# Fitting an antibody to the charged and aromatic surface of a DUF2132 protein

This site on a DUF2132 domain-containing protein mixes charges of both signs with exposed aromatic rings. A binder has to cover the rings while giving any charge it buries a partner to replace water.

Target sequence: MNTSNDPLHGKKLAEILDELLDYYGGFEGLSRKIEIRCFCIDPSVKSSLRFLRTTPWAREKVENLYLYVLRQKAKQAS

Starting antibody Fv: VH: EVKLVESGPELKKPGETVKISCKASGFSLTRYAINWVKQAPGKGLKWMGWITAFLGFTTYADDFKGRFAFSLETSASTAYLQINNLKNEDTATYFCARDSRHRIILPYWGQGTTLTVSS VL: DIVMTQAPATLSVTPGDRVSLSCRASQSVYNYLYWYQQKSHESPRLLLKYTSQSLSGIPSRFSGSGSGSDFTLTINSVEPEDVGMYYCQNDVGSRATFGGGTKLEIK

Predicted structure:
Amino acid sequence: MNTSNDPLHGKKLAEILDELLDYYGGFEGLSRKIEIRCFCIDPSVKSSLRFLRTTPWAREKVENLYLYVLRQKAKQAS
Amino acid sequence: EVKLVESGPELKKPGETVKISCKASGFSLTRYAINWVKQAPGKGLKWMGWITAFLGFTTYADDFKGRFAFSLETSASTAYLQINNLKNEDTATYFCARDSRHRIILPYWGQGTTLTVSS
Amino acid sequence: DIVMTQAPATLSVTPGDRVSLSCRASQSVYNYLYWYQQKSHESPRLLLKYTSQSLSGIPSRFSGSGSGSDFTLTINSVEPEDVGMYYCQNDVGSRATFGGGTKLEIK
């Protein structure tokens, strides 16, 4: 998490998941990037959000991956 | 009724290959992962990893990366554990278990397959 | 990986005793802690999930408590059929780790 500026401020988990799915090409791509069972076993947006909302360690992994993706997008835009 | 029935006991020599089967009934392999668990004689349970029908995705515990391979034959409702280049330390009972989909909670277990590897 | 440490390694008791089995995790596993019983020559049997939630058909004498990294399985009044191994397990990180087990035996 950024100590002086939180890039996740106001960002909903559903938006984060949608952006990650777009970036990695669906659950197939996402499941290969981050080892979380809700992405690997009969995945759907609904079931993934339910799991992430009740699973702090998994949500943290997803949010950290999202911060990584934001940094990569910033490099490509330069 | 959920059931997991494993193949029978195996007696092997070092360097050989074994393939253990786990026939599932009462649930679909497309909706649940199959986990494999090793128990050496007189030792505790050691999780080996899981496999899902979704893209054939597999996860192996660190100690089981290499000589161990999980596979599925969904049309036959059967999971497989293959162990290549067998070593004496592979002597153990191997269990298959169905998890709780998104959590590794294991309410259903096969009866175990005993593998003995000796010269 | 998360290390699960169980104590004691062996517990010798008399029927009717109240006993407690300890399970410690090397880091927080929240309440994602599951208990199994394994009798000699049998497959493991799930007793409790989410620390304290009993499965259908599990005797009420089995109860669980704890949170974070320190957990306890309690058997209120041990019966002879309770002889066996007891394992704790977590699934944090979409990977499973079992404790080394506690052997329960009758004097």

Antibody residues are marked HC (heavy chain) or LC (light chain), and unmarked residues belong to the target. Numbering is sequential along each chain. All structures and binding changes came from a computational model's assessment of each variant, not from measurement. Each candidate was made from, and compared with, the best design so far, called the parent sequence.

## Candidate 1: HC R103K

HC R103K, in CDR-H3, left computed binding about level. Lysine lay against F51 as arginine had, but hydrogen bonds from this position to T55 and from the HC H102 backbone to R37 disappeared. Neither seemed essential, and the parent sequence stayed.

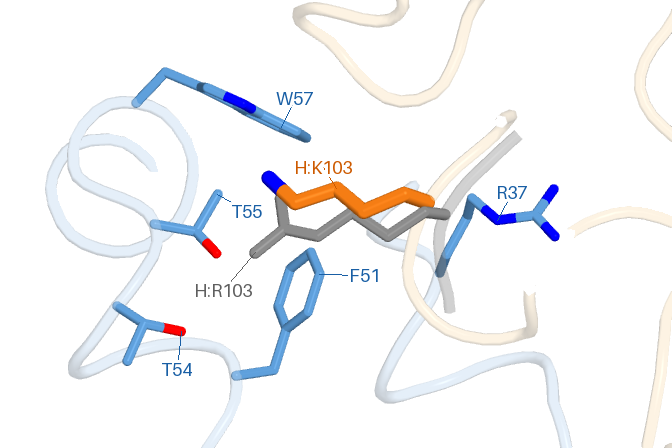
HC R103K is shown with the old side chain gray, the new one orange, and target residues including F51 and T55 blue. Each close-up shows one of several predicted models, with close polar atoms joined by dashes; the text follows the consensus of the predictions, so the two can differ.

## Candidate 2: HC I104T and LC Y32E

Computed binding hardly moved with HC I104T and LC Y32E, which were not kept. In CDR-H3, threonine only grazed R37, where isoleucine had packed. In CDR-L1, glutamate hydrogen-bonded to W57, replacing tyrosine's packing there and its bond to the T54 backbone.

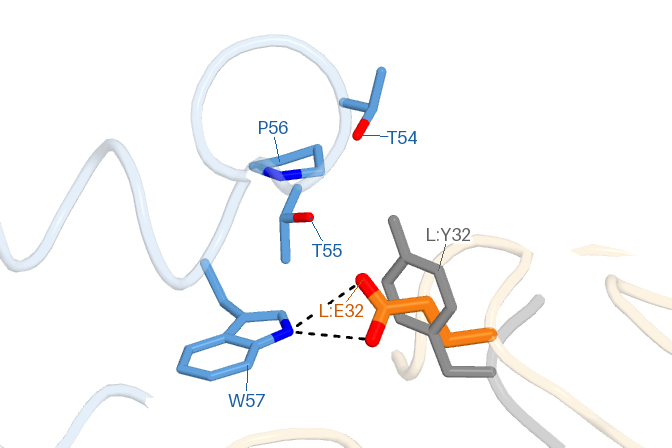
LC Y32E is shown beside target T54, T55, P56 and W57.

## Candidate 3: HC R101G

HC R101G raised computed binding and entered the parent sequence. This CDR-H3 position kept its backbone hydrogen bond to R37 but lost every contact with D42, including a salt bridge. HC T52 gained packing against I41, while HC H102 lost its bond to R37. The contacts do not readily explain the gain; glycine may have eased the loop's fit.

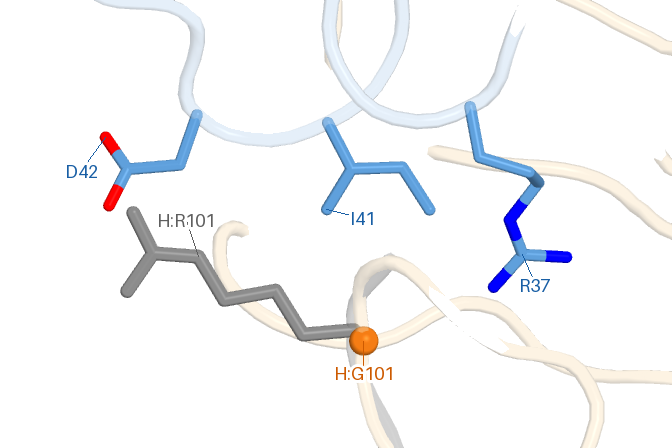
HC R101G is shown near target R37, I41 and D42.

## Candidate 4: HC D99G and LC V92L

With HC D99G and LC V92L, computed binding fell sharply. The CDR-H3 aspartate had formed a salt bridge with R37, and the CDR-L3 valine had rested against W57. The candidate could not be placed reliably, leaving its contacts unknown.

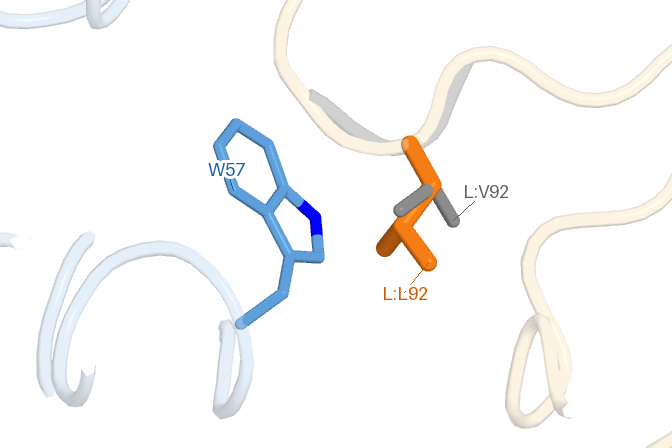
LC V92L is overlaid on the parent's pose beside target W57.

## Candidate 5: HC T52I and HC D99S

HC T52I with HC D99S sent computed binding far down, and no dependable pose emerged. Isoleucine lacks the hydroxyl of the CDR-H2 threonine, which had bonded to the C40 backbone and touched I41. Serine lacks the charge that had paired with R37. Either loss could have been responsible.

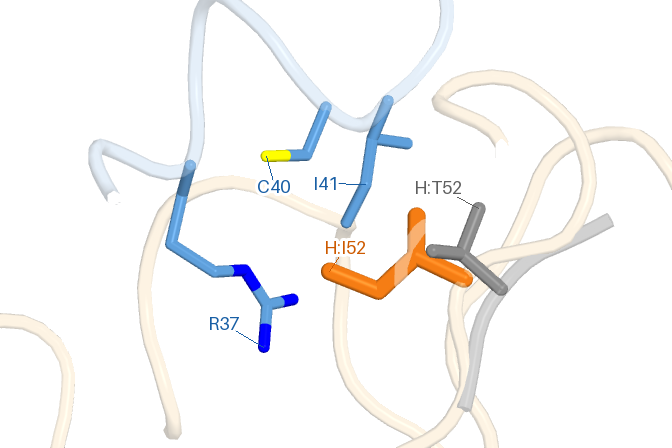
HC T52I is overlaid on the parent's pose near target R37, C40 and I41.

## Candidate 6: HC W50Q and HC R103Y

Computed binding went down with HC W50Q and HC R103Y. In CDR-H2, glutamine offered R37 a hydrogen bond in place of tryptophan's packing against R37 and C40. Tyrosine preserved arginine's contacts with F51 and T55 but not its bond to T54. HC T59 also let go of E35.

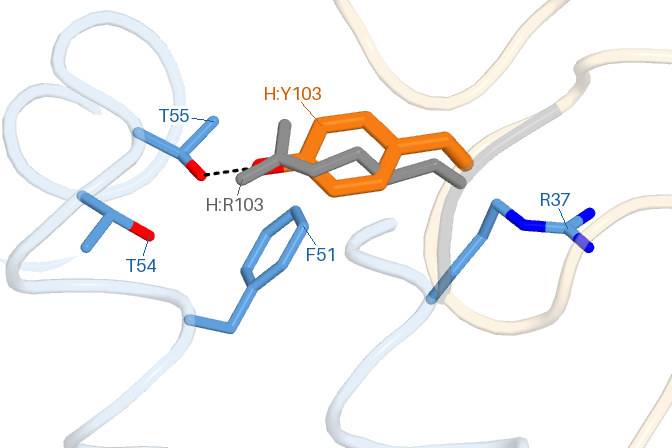
HC R103Y is shown with target R37, F51, T54 and T55.

## Candidate 7: HC R31N and LC S94M

Combining HC R31N and LC S94M lowered computed binding steeply. Neutral asparagine could not preserve the CDR-H1 salt bridge to D42, and methionine replaced a small CDR-L3 serine that had hydrogen-bonded to the R37 backbone. The new pose was too uncertain to interpret.

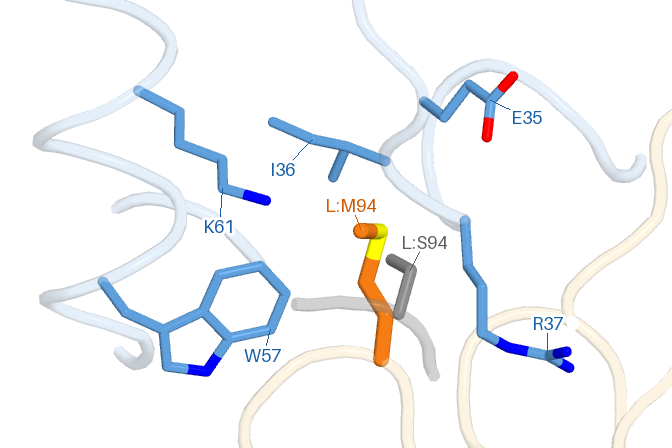
LC S94M is shown among target residues including E35, R37 and W57.

## Candidate 8: HC R31A and LC Y32K

HC R31A and LC Y32K brought a large drop in computed binding, without a trustworthy pose. Alanine removed the charge facing D42, while lysine replaced a ring that had lain against T55 and W57. This second drop involving HC R31 suggested that its salt bridge mattered, although neither candidate isolated it.

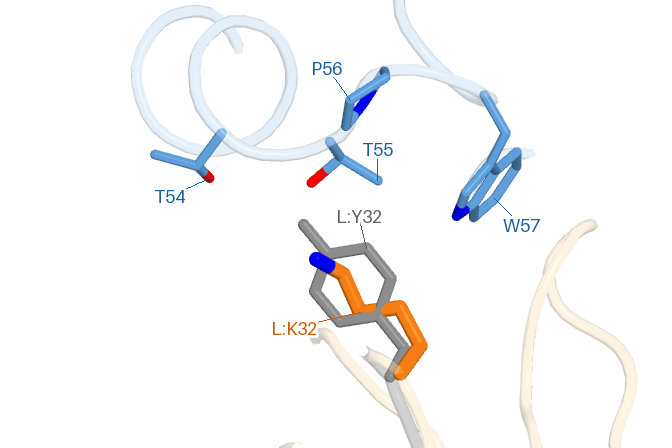
LC Y32K is overlaid on the parent's pose beside target T54 through W57.

## Candidate 9: HC F54W and LC S94T

Under HC F54W and LC S94T, computed binding declined. The larger CDR-H2 ring met the same F27, C40 and P43. Threonine packed against I36 and R37 but lost serine's bond to the R37 backbone, and the salt bridge between LC R95 and E35 broke.

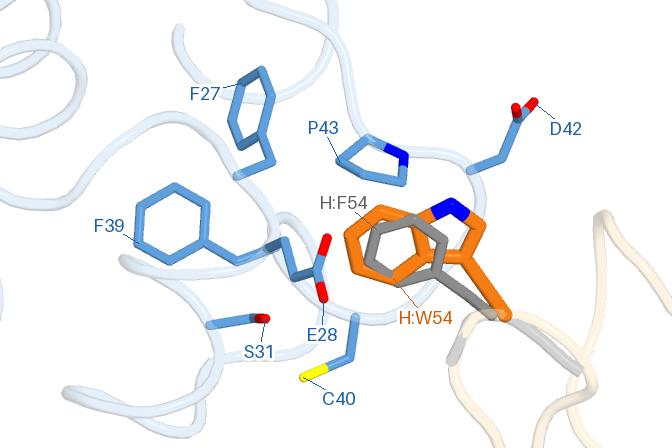
HC F54W is shown with target residues including F27, C40 and P43.

## Candidate 10: HC F57N and LC S94T

Pairing HC F57N with LC S94T reduced computed binding. The CDR-H2 phenylalanine had covered S31, R32 and C40, whereas asparagine only brushed S31 and C40. Threonine bonded to the backbone of E35 instead of R37. HC T52 lost its bond to C40 and LC R95 its salt bridge, so several losses may have contributed.

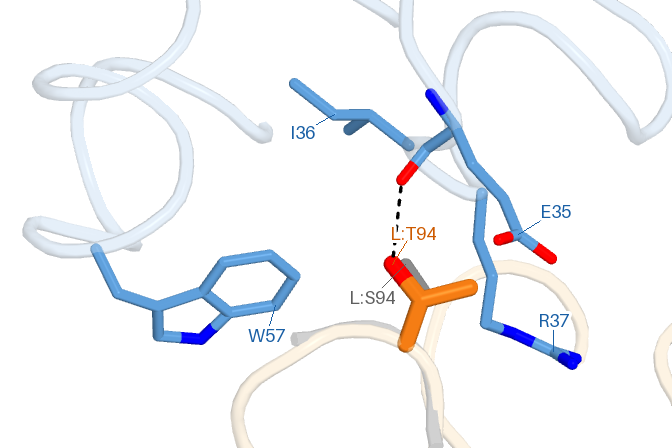
LC S94T is shown beside target E35, I36, R37 and W57.

## Candidate 11: HC D99A

HC D99A alone drove computed binding far down and left no reliable pose. Removing the carboxylate probably deprived R37 of its countercharge. The same loss could account for the drops in candidates 4 and 5, so their accompanying mutations could not be judged.

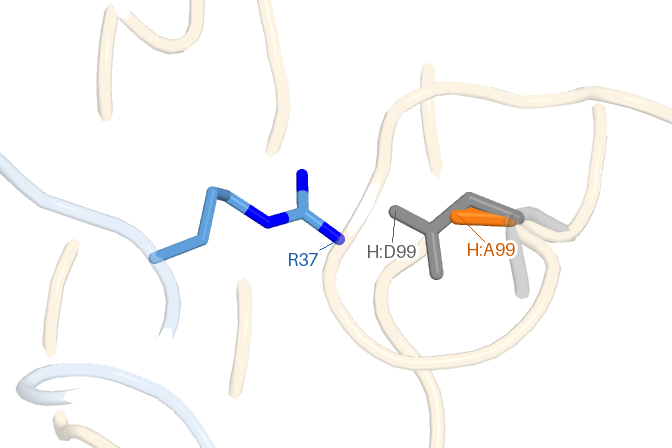
HC D99A is overlaid on the parent's pose next to target R37.

## Candidate 12: LC Y32W

Computed binding decreased with LC Y32W. Tryptophan spread across T54, T55, P56 and W57 but gave up tyrosine's hydrogen bond to the T54 backbone. Broader packing apparently did not make up for a well-placed polar group.

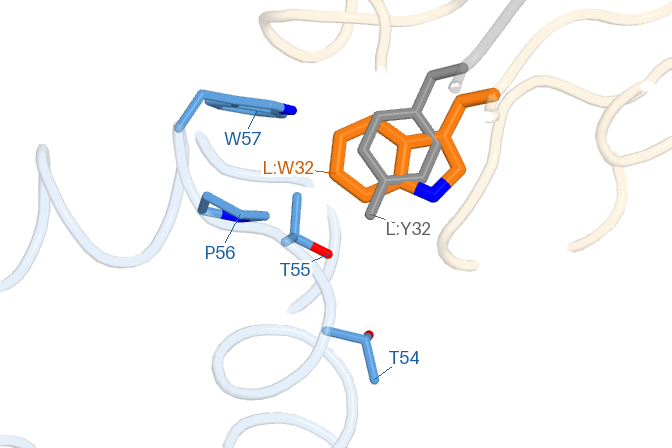
LC Y32W is shown against target T54 through W57.

## Candidate 13: LC R95W

LC R95W, in CDR-L3, took computed binding down. Arginine had paired with E35, while tryptophan found no lasting contact. HC T59 also lost E35 and HC W50 lost C40, so the cost may have extended beyond the salt bridge.

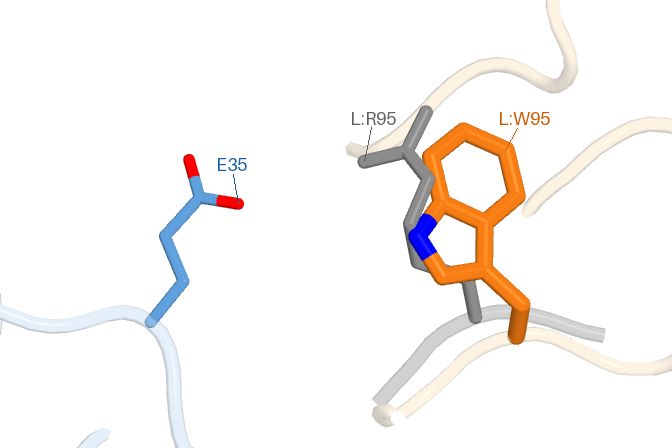
LC R95W is shown near target E35.

## Candidate 14: LC Y32Q and LC G93F

With LC Y32Q and LC G93F, computed binding went up, and both joined the parent sequence. Glutamine traded tyrosine's contacts for a hydrogen bond to W57. In CDR-L3, phenylalanine settled against W57 and K61, which glycine had scarcely reached. A ring suits both an indole and lysine's hydrocarbon stem, but neither mutation was tested alone.

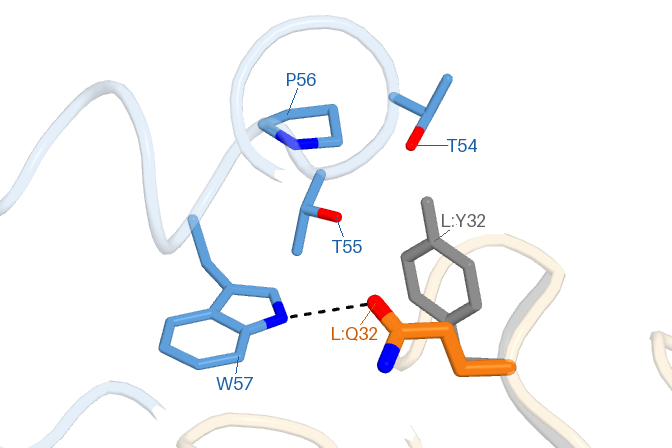
LC Y32Q is shown alongside target T54 through W57.

## Candidate 15: HC A33G and HC L55I

HC A33G and HC L55I lifted computed binding and were carried forward together. Their own contacts explained little: the CDR-H1 glycine still skimmed R37 and I41, and the CDR-H2 isoleucine met E28 as leucine had. New packing of HC W50 on E35 and HC T52 on C40 suggested a subtle resettling, in which LC R95 lost its salt bridge.

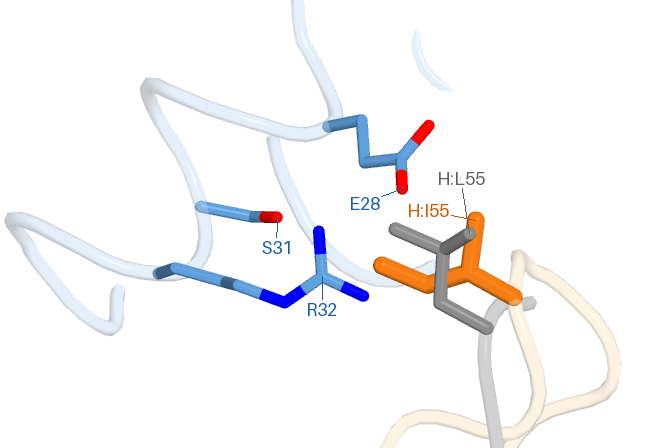
HC L55I is shown with target E28, S31 and R32.

## Candidate 16: HC W50Q and LC F93Y

After HC W50Q and LC F93Y, computed binding plunged, and no credible pose remained. Glutamine removed a ring spanning E35, R37 and C40, while tyrosine added a hydroxyl to the ring facing W57 and K61. HC W50Q had now featured in two declines, though never alone.

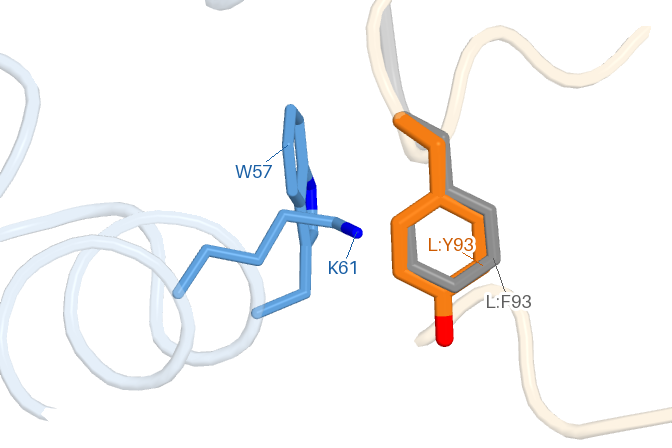
LC F93Y is overlaid on the parent's pose beside target W57 and K61.

## Candidate 17: HC G33S and LC S94D

HC G33S with LC S94D lowered computed binding. Serine added a hydrogen bond to R37, and aspartate kept the bond to the R37 backbone while reaching W57. However, HC W50 lost E35 and LC F93 lost K61, so the new contacts may have come at the expense of packing.

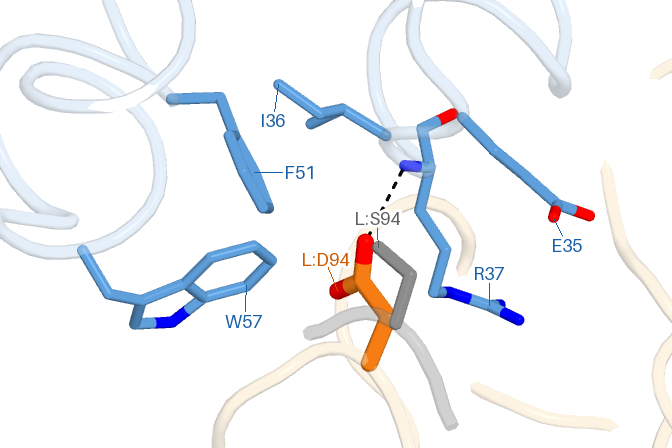
LC S94D is shown among target residues including E35, R37 and W57.

## What the predictions favor

Candidate 15 was the best overall, with computed binding far above the start. It carried HC A33G, HC L55I, HC R101G, LC Y32Q and LC G93F.

Final sequence: VH: EVKLVESGPELKKPGETVKISCKASGFSLTRYGINWVKQAPGKGLKWMGWITAFIGFTTYADDFKGRFAFSLETSASTAYLQINNLKNEDTATYFCARDSGHRIILPYWGQGTTLTVSS VL: DIVMTQAPATLSVTPGDRVSLSCRASQSVYNQLYWYQQKSHESPRLLLKYTSQSLSGIPSRFSGSGSGSDFTLTINSVEPEDVGMYYCQNDVFSRATFGGGTKLEIK

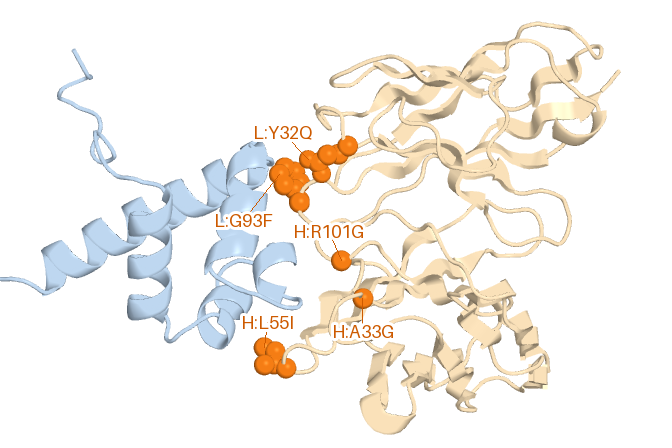
The final complex is shown with the target pale blue, the antibody pale orange and the mutated side chains as orange spheres.

The predictions most clearly favor a carboxylate at HC 99 facing R37 and glycine at HC 101. With less certainty, because the mutations came in pairs, they favor a positive charge at HC 31 for D42, the rings of HC W50, HC F54 and HC F57 around C40, and a small serine at LC 94 for the R37 backbone. Around W57, they favor polar LC Q32 together with aromatic LC F93; on the heavy chain, HC G33 together with HC I55.

They argue against removing the charge of HC D99 and against tryptophan at LC 32 or LC 95. Salt bridges need individual judgment: computed binding rose as those of HC R101 and LC R95 disappeared, but collapsed whenever HC D99 was replaced.